User: How can a binder cover exposed hydrophobic side chains when lysines and an arginine crowd around them? That is the problem at this site on a PUA domain-containing RNA-binding protein from Desulfurococcales.

The target is: MPRRYVLSKRERKRLLEELEQRYGSIGVGKNDVVEIFEEKNKFKILVINGVPAFIFYEDKWIPHLKYLLRNPNLKIPIIIVDMGAVKPLLRGADLMAPGIREIIGVFGKGDVVVVAEEKYRKPFVIGIALVDSDDIVSGKIKRGRVVENIHRIGDIFWNIL

The starting 63-residue minibinder is: MDETERIYYEDGDLAFLFYLEDGEFKYKKFFNEDVGEDNEEVKEDFEILKVFFQEVFEDLANR

Here is the predicted structure of the unmutated complex.
């Protein structure tokens, strides 16, 4: 049975400092309500003023796409992919190297990344990098999985509130 | 909507036209003859793409 509760002042401060260190300004002020929405062994989501904001995945808080779209100043590297990659990624496939058209920013293995498509530049996937961006840019990596697909438009997290 | 009122999407099995009419999101489907309209995978693909393009249109409408 899912639970939703307001964070204590101490936990709120600790978590917001962690998130701001990782992502820069996340747009949360002292009067904003910060809650946890969770169900054991299923999901854990940080909710800010009723909007799902971050998803807890393994040992990381990754942005929820609805929050990213409202807060475009989050400091996260962006991978631009061809339109042919959109349907497979929306179905949950991991990103393969040939789908990449452009990389904005720098990332290492394990970093949180945003995937957006080439035509409208619309973010539609949040994932975890499986390789260093330098290896893609240099041409060292031309094939295989490069991003683990964690969260995408239309998935269970997109629909959760 | 001045700039983009229509988006045409096509892959090997299906084609969709997405558009706004009087501010409302609308669509038309076109099937490859070999696939048929009752194909469950094509239905799932359509629903996924519909959600995505609806978000694209909302983004464009707010600019």
């Amino acid at each position: 049975m899912p639970r939703r509760y307001v964070l204590s002042k101490r936990e709120r401060k600790r978590l917001l400092e962690e998130l701001e260190q990782r992502y820069g300004s996340i747009g949360v002020g002292k009067n904003d309500v910060v809650e946890i929405f969770e169900e054991k062994n299923k999901f854990k989501i940080l909710v800010i003023n009723g909007v799902p904001a971050f998803i807890f995945y393994e040992d990381k808080w990754i942005p929820h796409l609805k929050y990213l779209l409202r807060n475009p100043n989050l400091k996260i590297p962006i991978i631009i992919v061809d339109m042919g990659a959109v349907k497979p990624l929306l179905r949950g496939a991991d990103l393969m190297a040939p789908g990449i058209r452009e990389i904005i920013g720098v990332f290492g293995k394990g970093d949180v990344v945003v995937v957006a498509e080439e035509k409208y530049r619309k973010p539609f996937v949040i994932g975890i990098a499986l390789v260093d961006s330098d290896d893609i840019v240099s041409g060292k990596i031309k094939r295989g999985r490069v991003v683990e697909n964690i969260h995408r438009i239309g998935d269970i997290f997109w629909n959760i509130l | 909507m001045d700039e983009t009122e229509r988006i045409y999407y096509e892959d090997g099995d299906l084609a969709f036209l997405f558009y706004l009419e009087d501010g409302e999101f609308k669509y038309k489907k076109f099937f490859n003859e070999d696939v048929g309209e009752d194909n469950e995978e094509v239905k799932e693909d359509f629903e996924i793409l519909k959600v995505f393009f609806q978000e694209v249109f909302e983004d464009l409408a707010n600019r």

Reply: The starting design pairs nonpolar packing with acidic side chains. Its helix sets F52 against target V86, L90, E117, K122 and F124, while binder D11, E44, D45 and D59 form salt bridges. All structures and binding outcomes here are computed, and none is measured. Each candidate is built on the running best and compared with it.

User: I'm tempted to drop I48T+E55T+V56L. Would that mean missing a better binder?

Reply: No, drop it; predicted binding declines. In the starting helix, I48 rests on target L90, E55 contacts target K122, I153 and W158, and V56 lies against target Y120 and K122. The threonines may cover less of that surface, but the candidate has no reliable pose to show it.

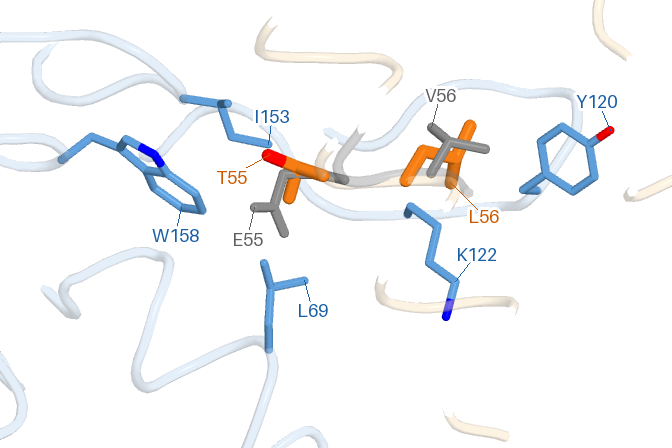
E55T and V56L near target Y120, K122, I153 and W158, with old side chains gray, new ones orange and target residues blue. Only one of the repeated predictions is pictured each time, with dashes for its possible hydrogen bonds; the text goes by what most predictions agree on, which may be fewer bonds.

User: What happens to affinity when D11E+D59Y is introduced?

Reply: Predicted affinity falls sharply. D11, on the binder's first strand, originally pairs with target K87, and helix residue D59 with target K122. Glutamate keeps its charge and tyrosine does not, so a lost salt bridge is plausible, though the new contacts are uncertain.

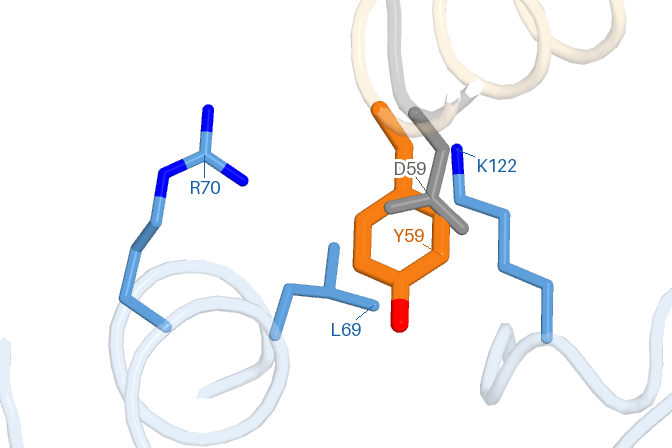
D59Y beside target L69, R70 and K122.

User: Is E41Q+I48E likely to make the binder stickier?

Reply: No, it is predicted to be far less sticky. Both sit in the helix, where E41 only grazes target R91 and I48 covers target L90. No dependable pose emerges, but a carboxylate would be a poor partner for that leucine.

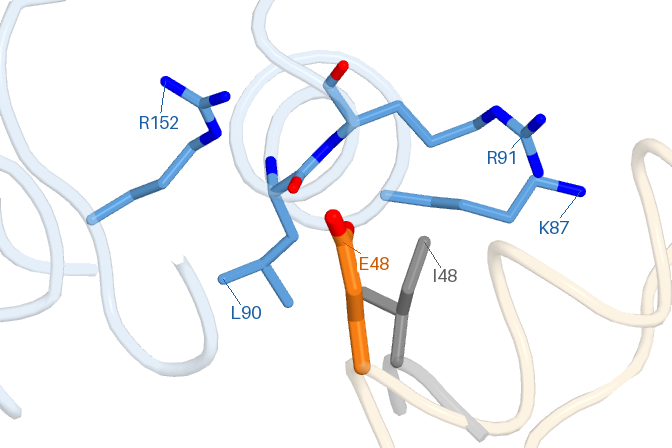
I48E overlaid on the earlier pose, near target K87, L90 and R91.

User: Would I miss a better binder by dropping E44D+I48L+V56K?

Reply: No, modelled binding declines steeply. These helix replacements alter a salt bridge to target R91 and packing on target L90, Y120 and K122. Aspartate may fall short of the arginine, and the new lysine may repel target K122. With the placement uncertain, none can be singled out.

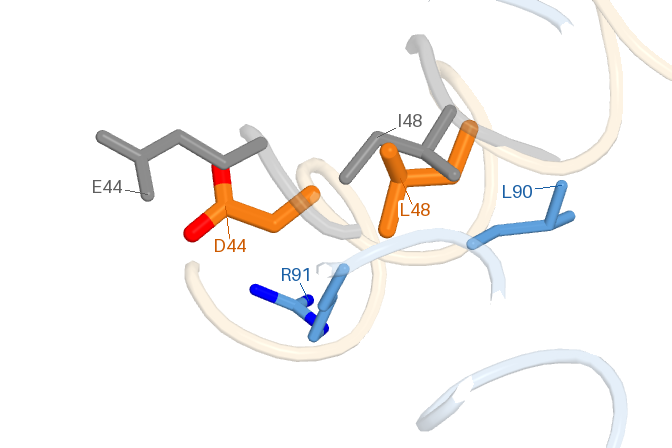
I48L and E44D with target L90 and R91.

User: What does I48P+F53W do to affinity?

Reply: Computed affinity falls a long way, and the model cannot place the binder with confidence. Proline probably distorts the helix where I48 meets target L90. Binder F53 has no consistent target contact, though a bulkier ring there could disturb the fold.

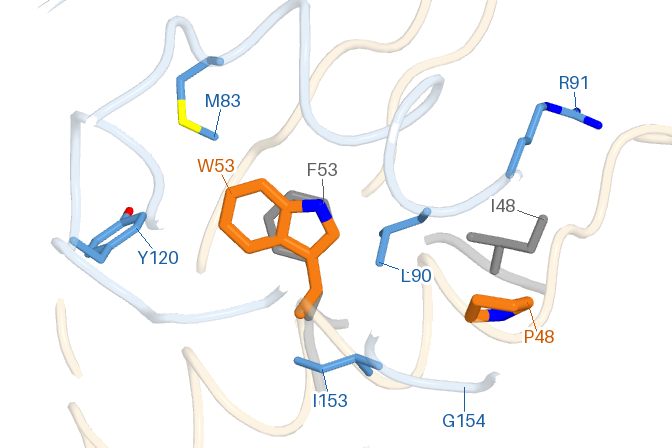
I48P and F53W with target M83, L90, R91 and Y120.

User: Should I expect a stickier binder from I7V+F52N?

Reply: No, the prediction is much less sticky. Valine shortens a strand residue that leans on target Y120, and small, polar asparagine replaces the ring nestled among target V86, L90 and F124. Losing that ring is a likely cause, although no trustworthy pose confirms it.

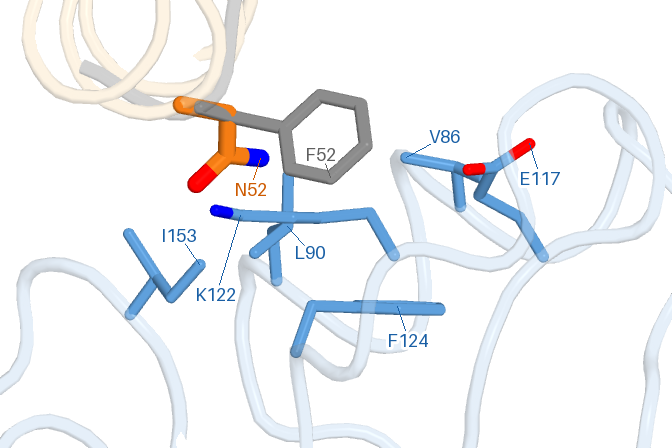
F52N superimposed on the earlier pose, among target V86, L90 and F124.

User: Can I leave D11V+D45W off the panel without losing a better binder?

Reply: Yes, predicted binding is far weaker. Strand residue D11 pairs with target K87, and helix residue D45 with target K87 and R91. The new arrangement is unresolved, but removing both acids presumably leaves this basic patch poorly matched. The starting design remains the running best.

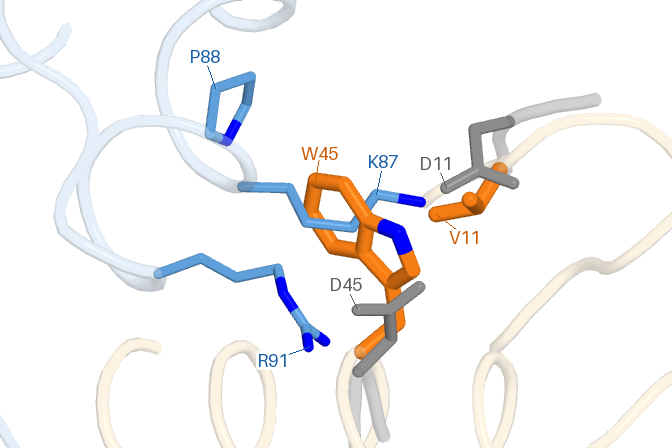
D45W and D11V laid onto the earlier pose, near target K87, P88 and R91.

User: What happens to affinity with I7T+I48L?

Reply: Predicted affinity rises greatly. On the strand, I7 simply rests against target Y120, whereas T7, with its hydroxyl, hydrogen-bonds to target K119 and Y120. Binder E3, T4 and R6 also gain backbone hydrogen bonds with that loop. In the helix, L48 keeps the contact with target L90 and adds target R91. Either replacement could contribute, and both enter the running best.

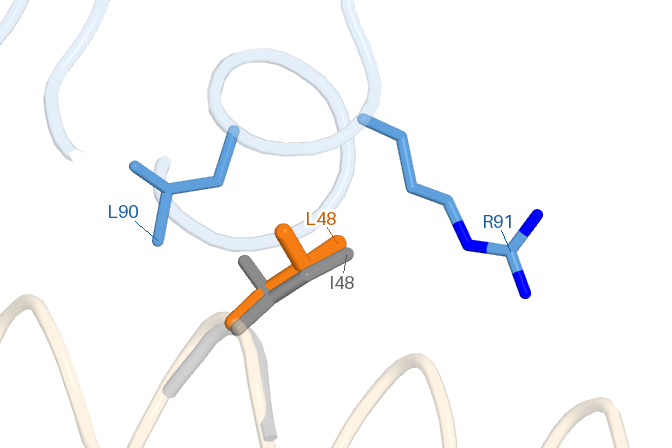
I48L against target L90 and R91.

User: Is T7F+E55F likely to make it stickier?

Reply: No, it is expected to be less sticky. Binder F7 trades threonine's hydrogen bonds for packing on target M83 and K119, while F55 keeps target W158 and adds target L69. Binder T4 and Y9 also lose hydrogen bonds, so the added nonpolar contact apparently fails to repay the polar losses.

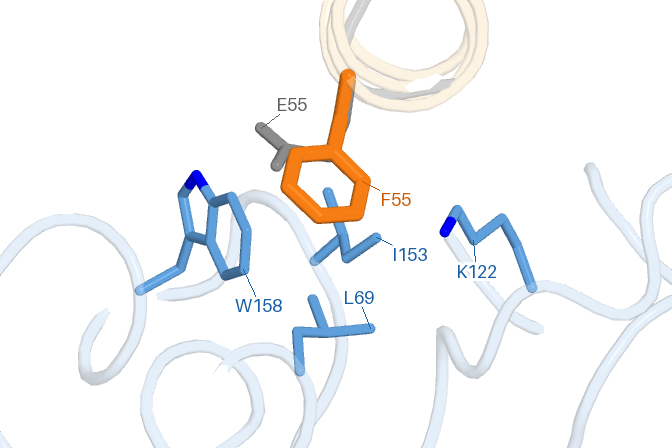
E55F with target L69, K122, I153 and W158.

User: I'm tempted to skip Y8L+D11A+L60I. Would I miss a better binder?

Reply: Yes, keep it; it is predicted to bind better and becomes the running best. Strand position 8 has no lasting target contact either way, and helix residue I60 sits on target Y120 as leucine does. Binder A11 gives up the salt bridge to target K87, while binder Y9 gains a hydrogen bond to the target M83 backbone. Perhaps the strand settles better; that salt bridge, at least, is dispensable in this combination.

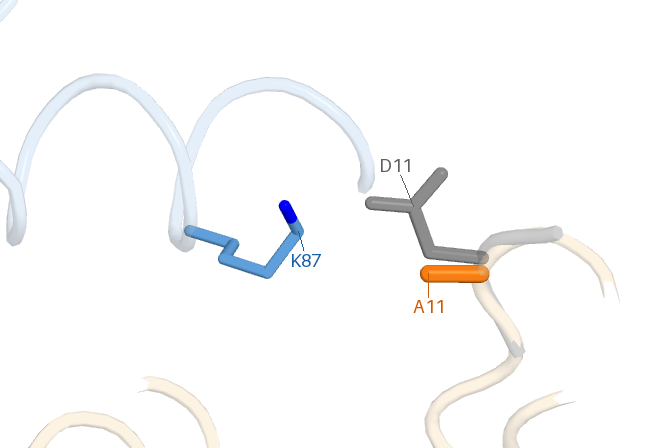
D11A beside target K87.

User: How does affinity respond to L14A+G36P?

Reply: Modelled affinity rises, and both replacements are carried forward. Position 14 is on the binder's second strand and 36 is in a loop, and neither steadily touches the target before or after. Binder Y9 gains packing on target V86, but the contacts do not really explain the result.

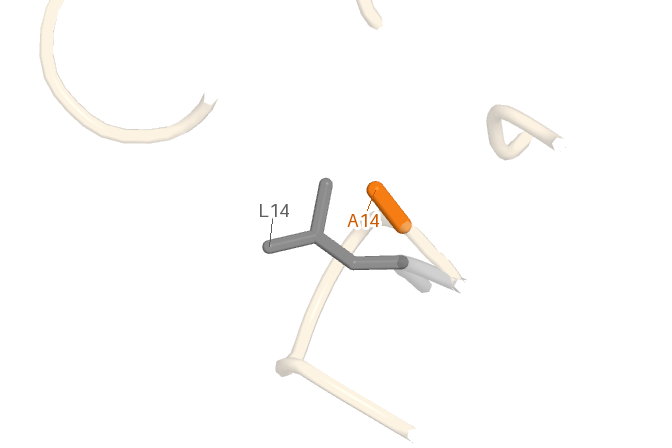
L14A, with no target residue close enough to draw.

User: Would T7I+L49Y+Q54E make the binder stickier?

Reply: No, far less sticky in the prediction. Binder I7 returns to plain packing on target Y120, and binder E3 and R6 lose their backbone hydrogen bonds with that loop. In the helix, Y49 meets target K87 as leucine does, and position 54 stays off the interface. This suggests threonine supports the polar network, though it is not changed alone.

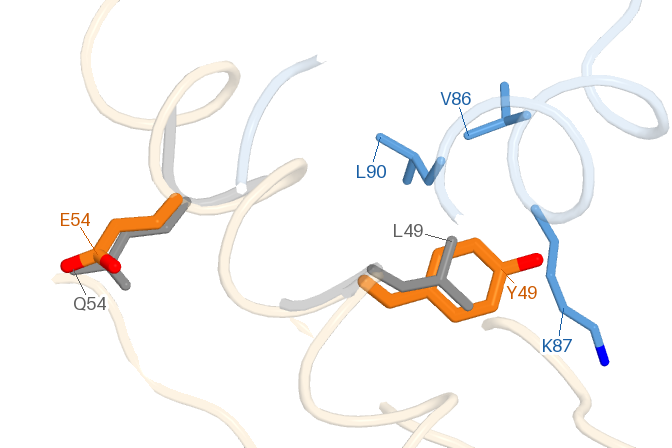
L49Y and Q54E with target V86, K87 and L90.

User: If I drop T7E+L49M+F52M, am I passing up a better binder?

Reply: No, computed binding declines sharply. Binder E7 forms a salt bridge with target K119 and still hydrogen-bonds to target Y120, and M49 touches target V86 as well as K87. But M52 lacks the ring's contacts with target V86 and K122, and binder Y9 loses its hold on target M83 and G84. Those losses seem to outweigh the gains.

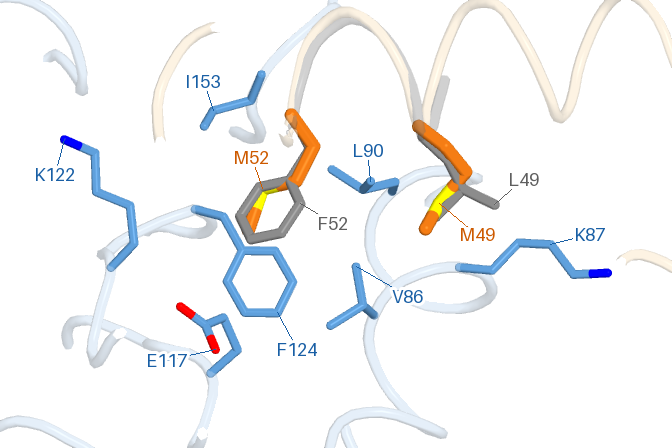
F52M and L49M among target V86, K87, L90, K122 and F124.

User: What happens to affinity when L49V+V56D goes in?

Reply: Predicted affinity falls steeply. In the running best's helix, L49 lies along target K87, and V56 against target Y120 and K122. Valine has less reach than leucine, and aspartate may be costly to bury near target E117, but the pose is too uncertain to tell.

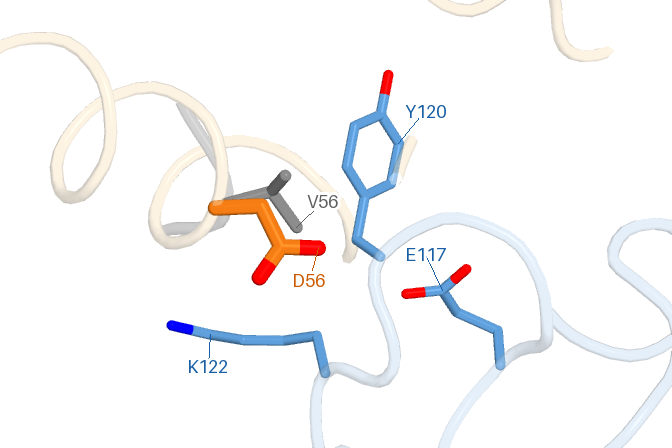
V56D overlaid on the earlier pose, near target E117, Y120 and K122.

User: Is Y9F+E41D+D59W likely to be stickier?

Reply: No, it is modelled as much less sticky. Strand residue F9 keeps its packing but, lacking the hydroxyl, loses hydrogen bonds to the backbone of target M83, G84 and K87. In the helix, W59 exchanges the salt bridge to target K122 for packing around it, and D41 retains the backbone hydrogen bond with target R91. Either polar loss could matter.

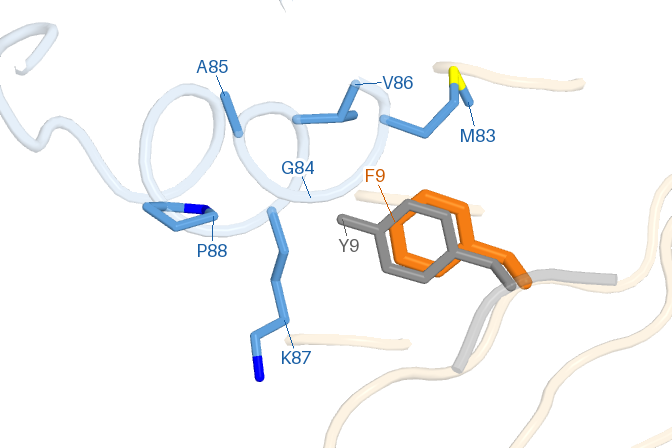
Y9F beside target M83, G84, V86 and K87.

User: Would cutting L48W+F52W from the panel cost me a better binder?

Reply: No, cut it; expected binding is far weaker. L48 and F52 lie a helical turn apart and both touch target L90. Two tryptophans may overcrowd that space, although there is no credible pose to check.

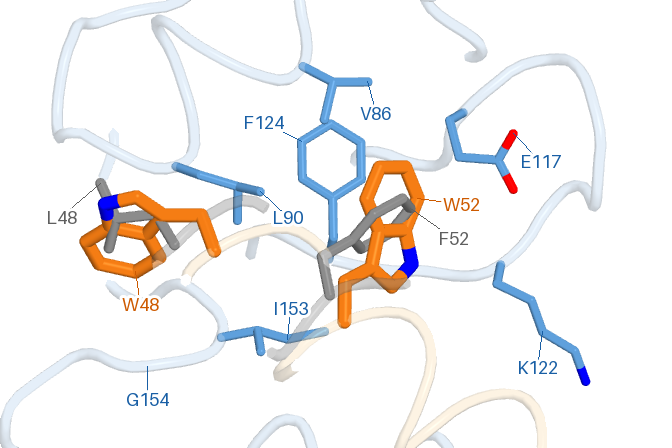
F52W and L48W with target V86, L90, F124 and I153.

User: Where does affinity go with E41D+V56L?

Reply: It falls sharply in the prediction. Both helix positions keep their partners, target R91 for D41 and target Y120 and K122 for L56. However, binder R6 and T7 lose hydrogen bonds with target Y120, and binder F52 loses target K122. The larger leucine may nudge that loop away, though a cost from D41 cannot be excluded.

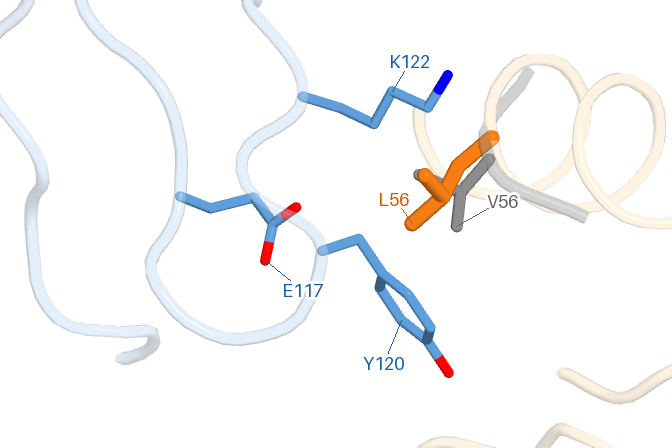
V56L near target E117, Y120 and K122.

User: Which design is best overall, and what does this target want?

Reply: The best carries I7T+Y8L+D11A+L14A+G36P+I48L+L60I. It is predicted to bind far better than the start, with a confidently modelled interface.

Its sequence is: MDETERTLYEAGDAAFLFYLEDGEFKYKKFFNEDVPEDNEEVKEDFELLKVFFQEVFEDIANR

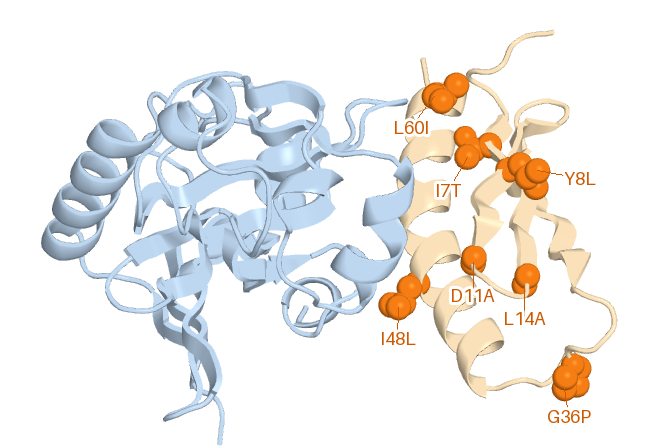
The final complex, with the target pale blue, the binder pale orange and side chains that differ from the start as orange spheres.

The predictions favor a strand that hydrogen-bonds beside a helix that packs closely. On the binder's strand, they favor small, polar T7 for target K119 and Y120, and Y9 with its hydroxyl for the target backbone. On the helix, they favor phenylalanine at 52, surrounded by moderately sized aliphatic residues: L48 on target L90 and R91, L49 on target K87, and V56 and I60 on target Y120. Binder acids E44 and D45 match the target's K87 and R91 patch, and binder D59 pairs with target K122.

Candidates fare worse in the predictions when they replace binder F52 or V56, put polar residues, proline or tryptophan at 48, remove the hydroxyl at 7 or 9, or exchange helix acids for aromatics. Every candidate combines replacements, so these single-position preferences remain inferences.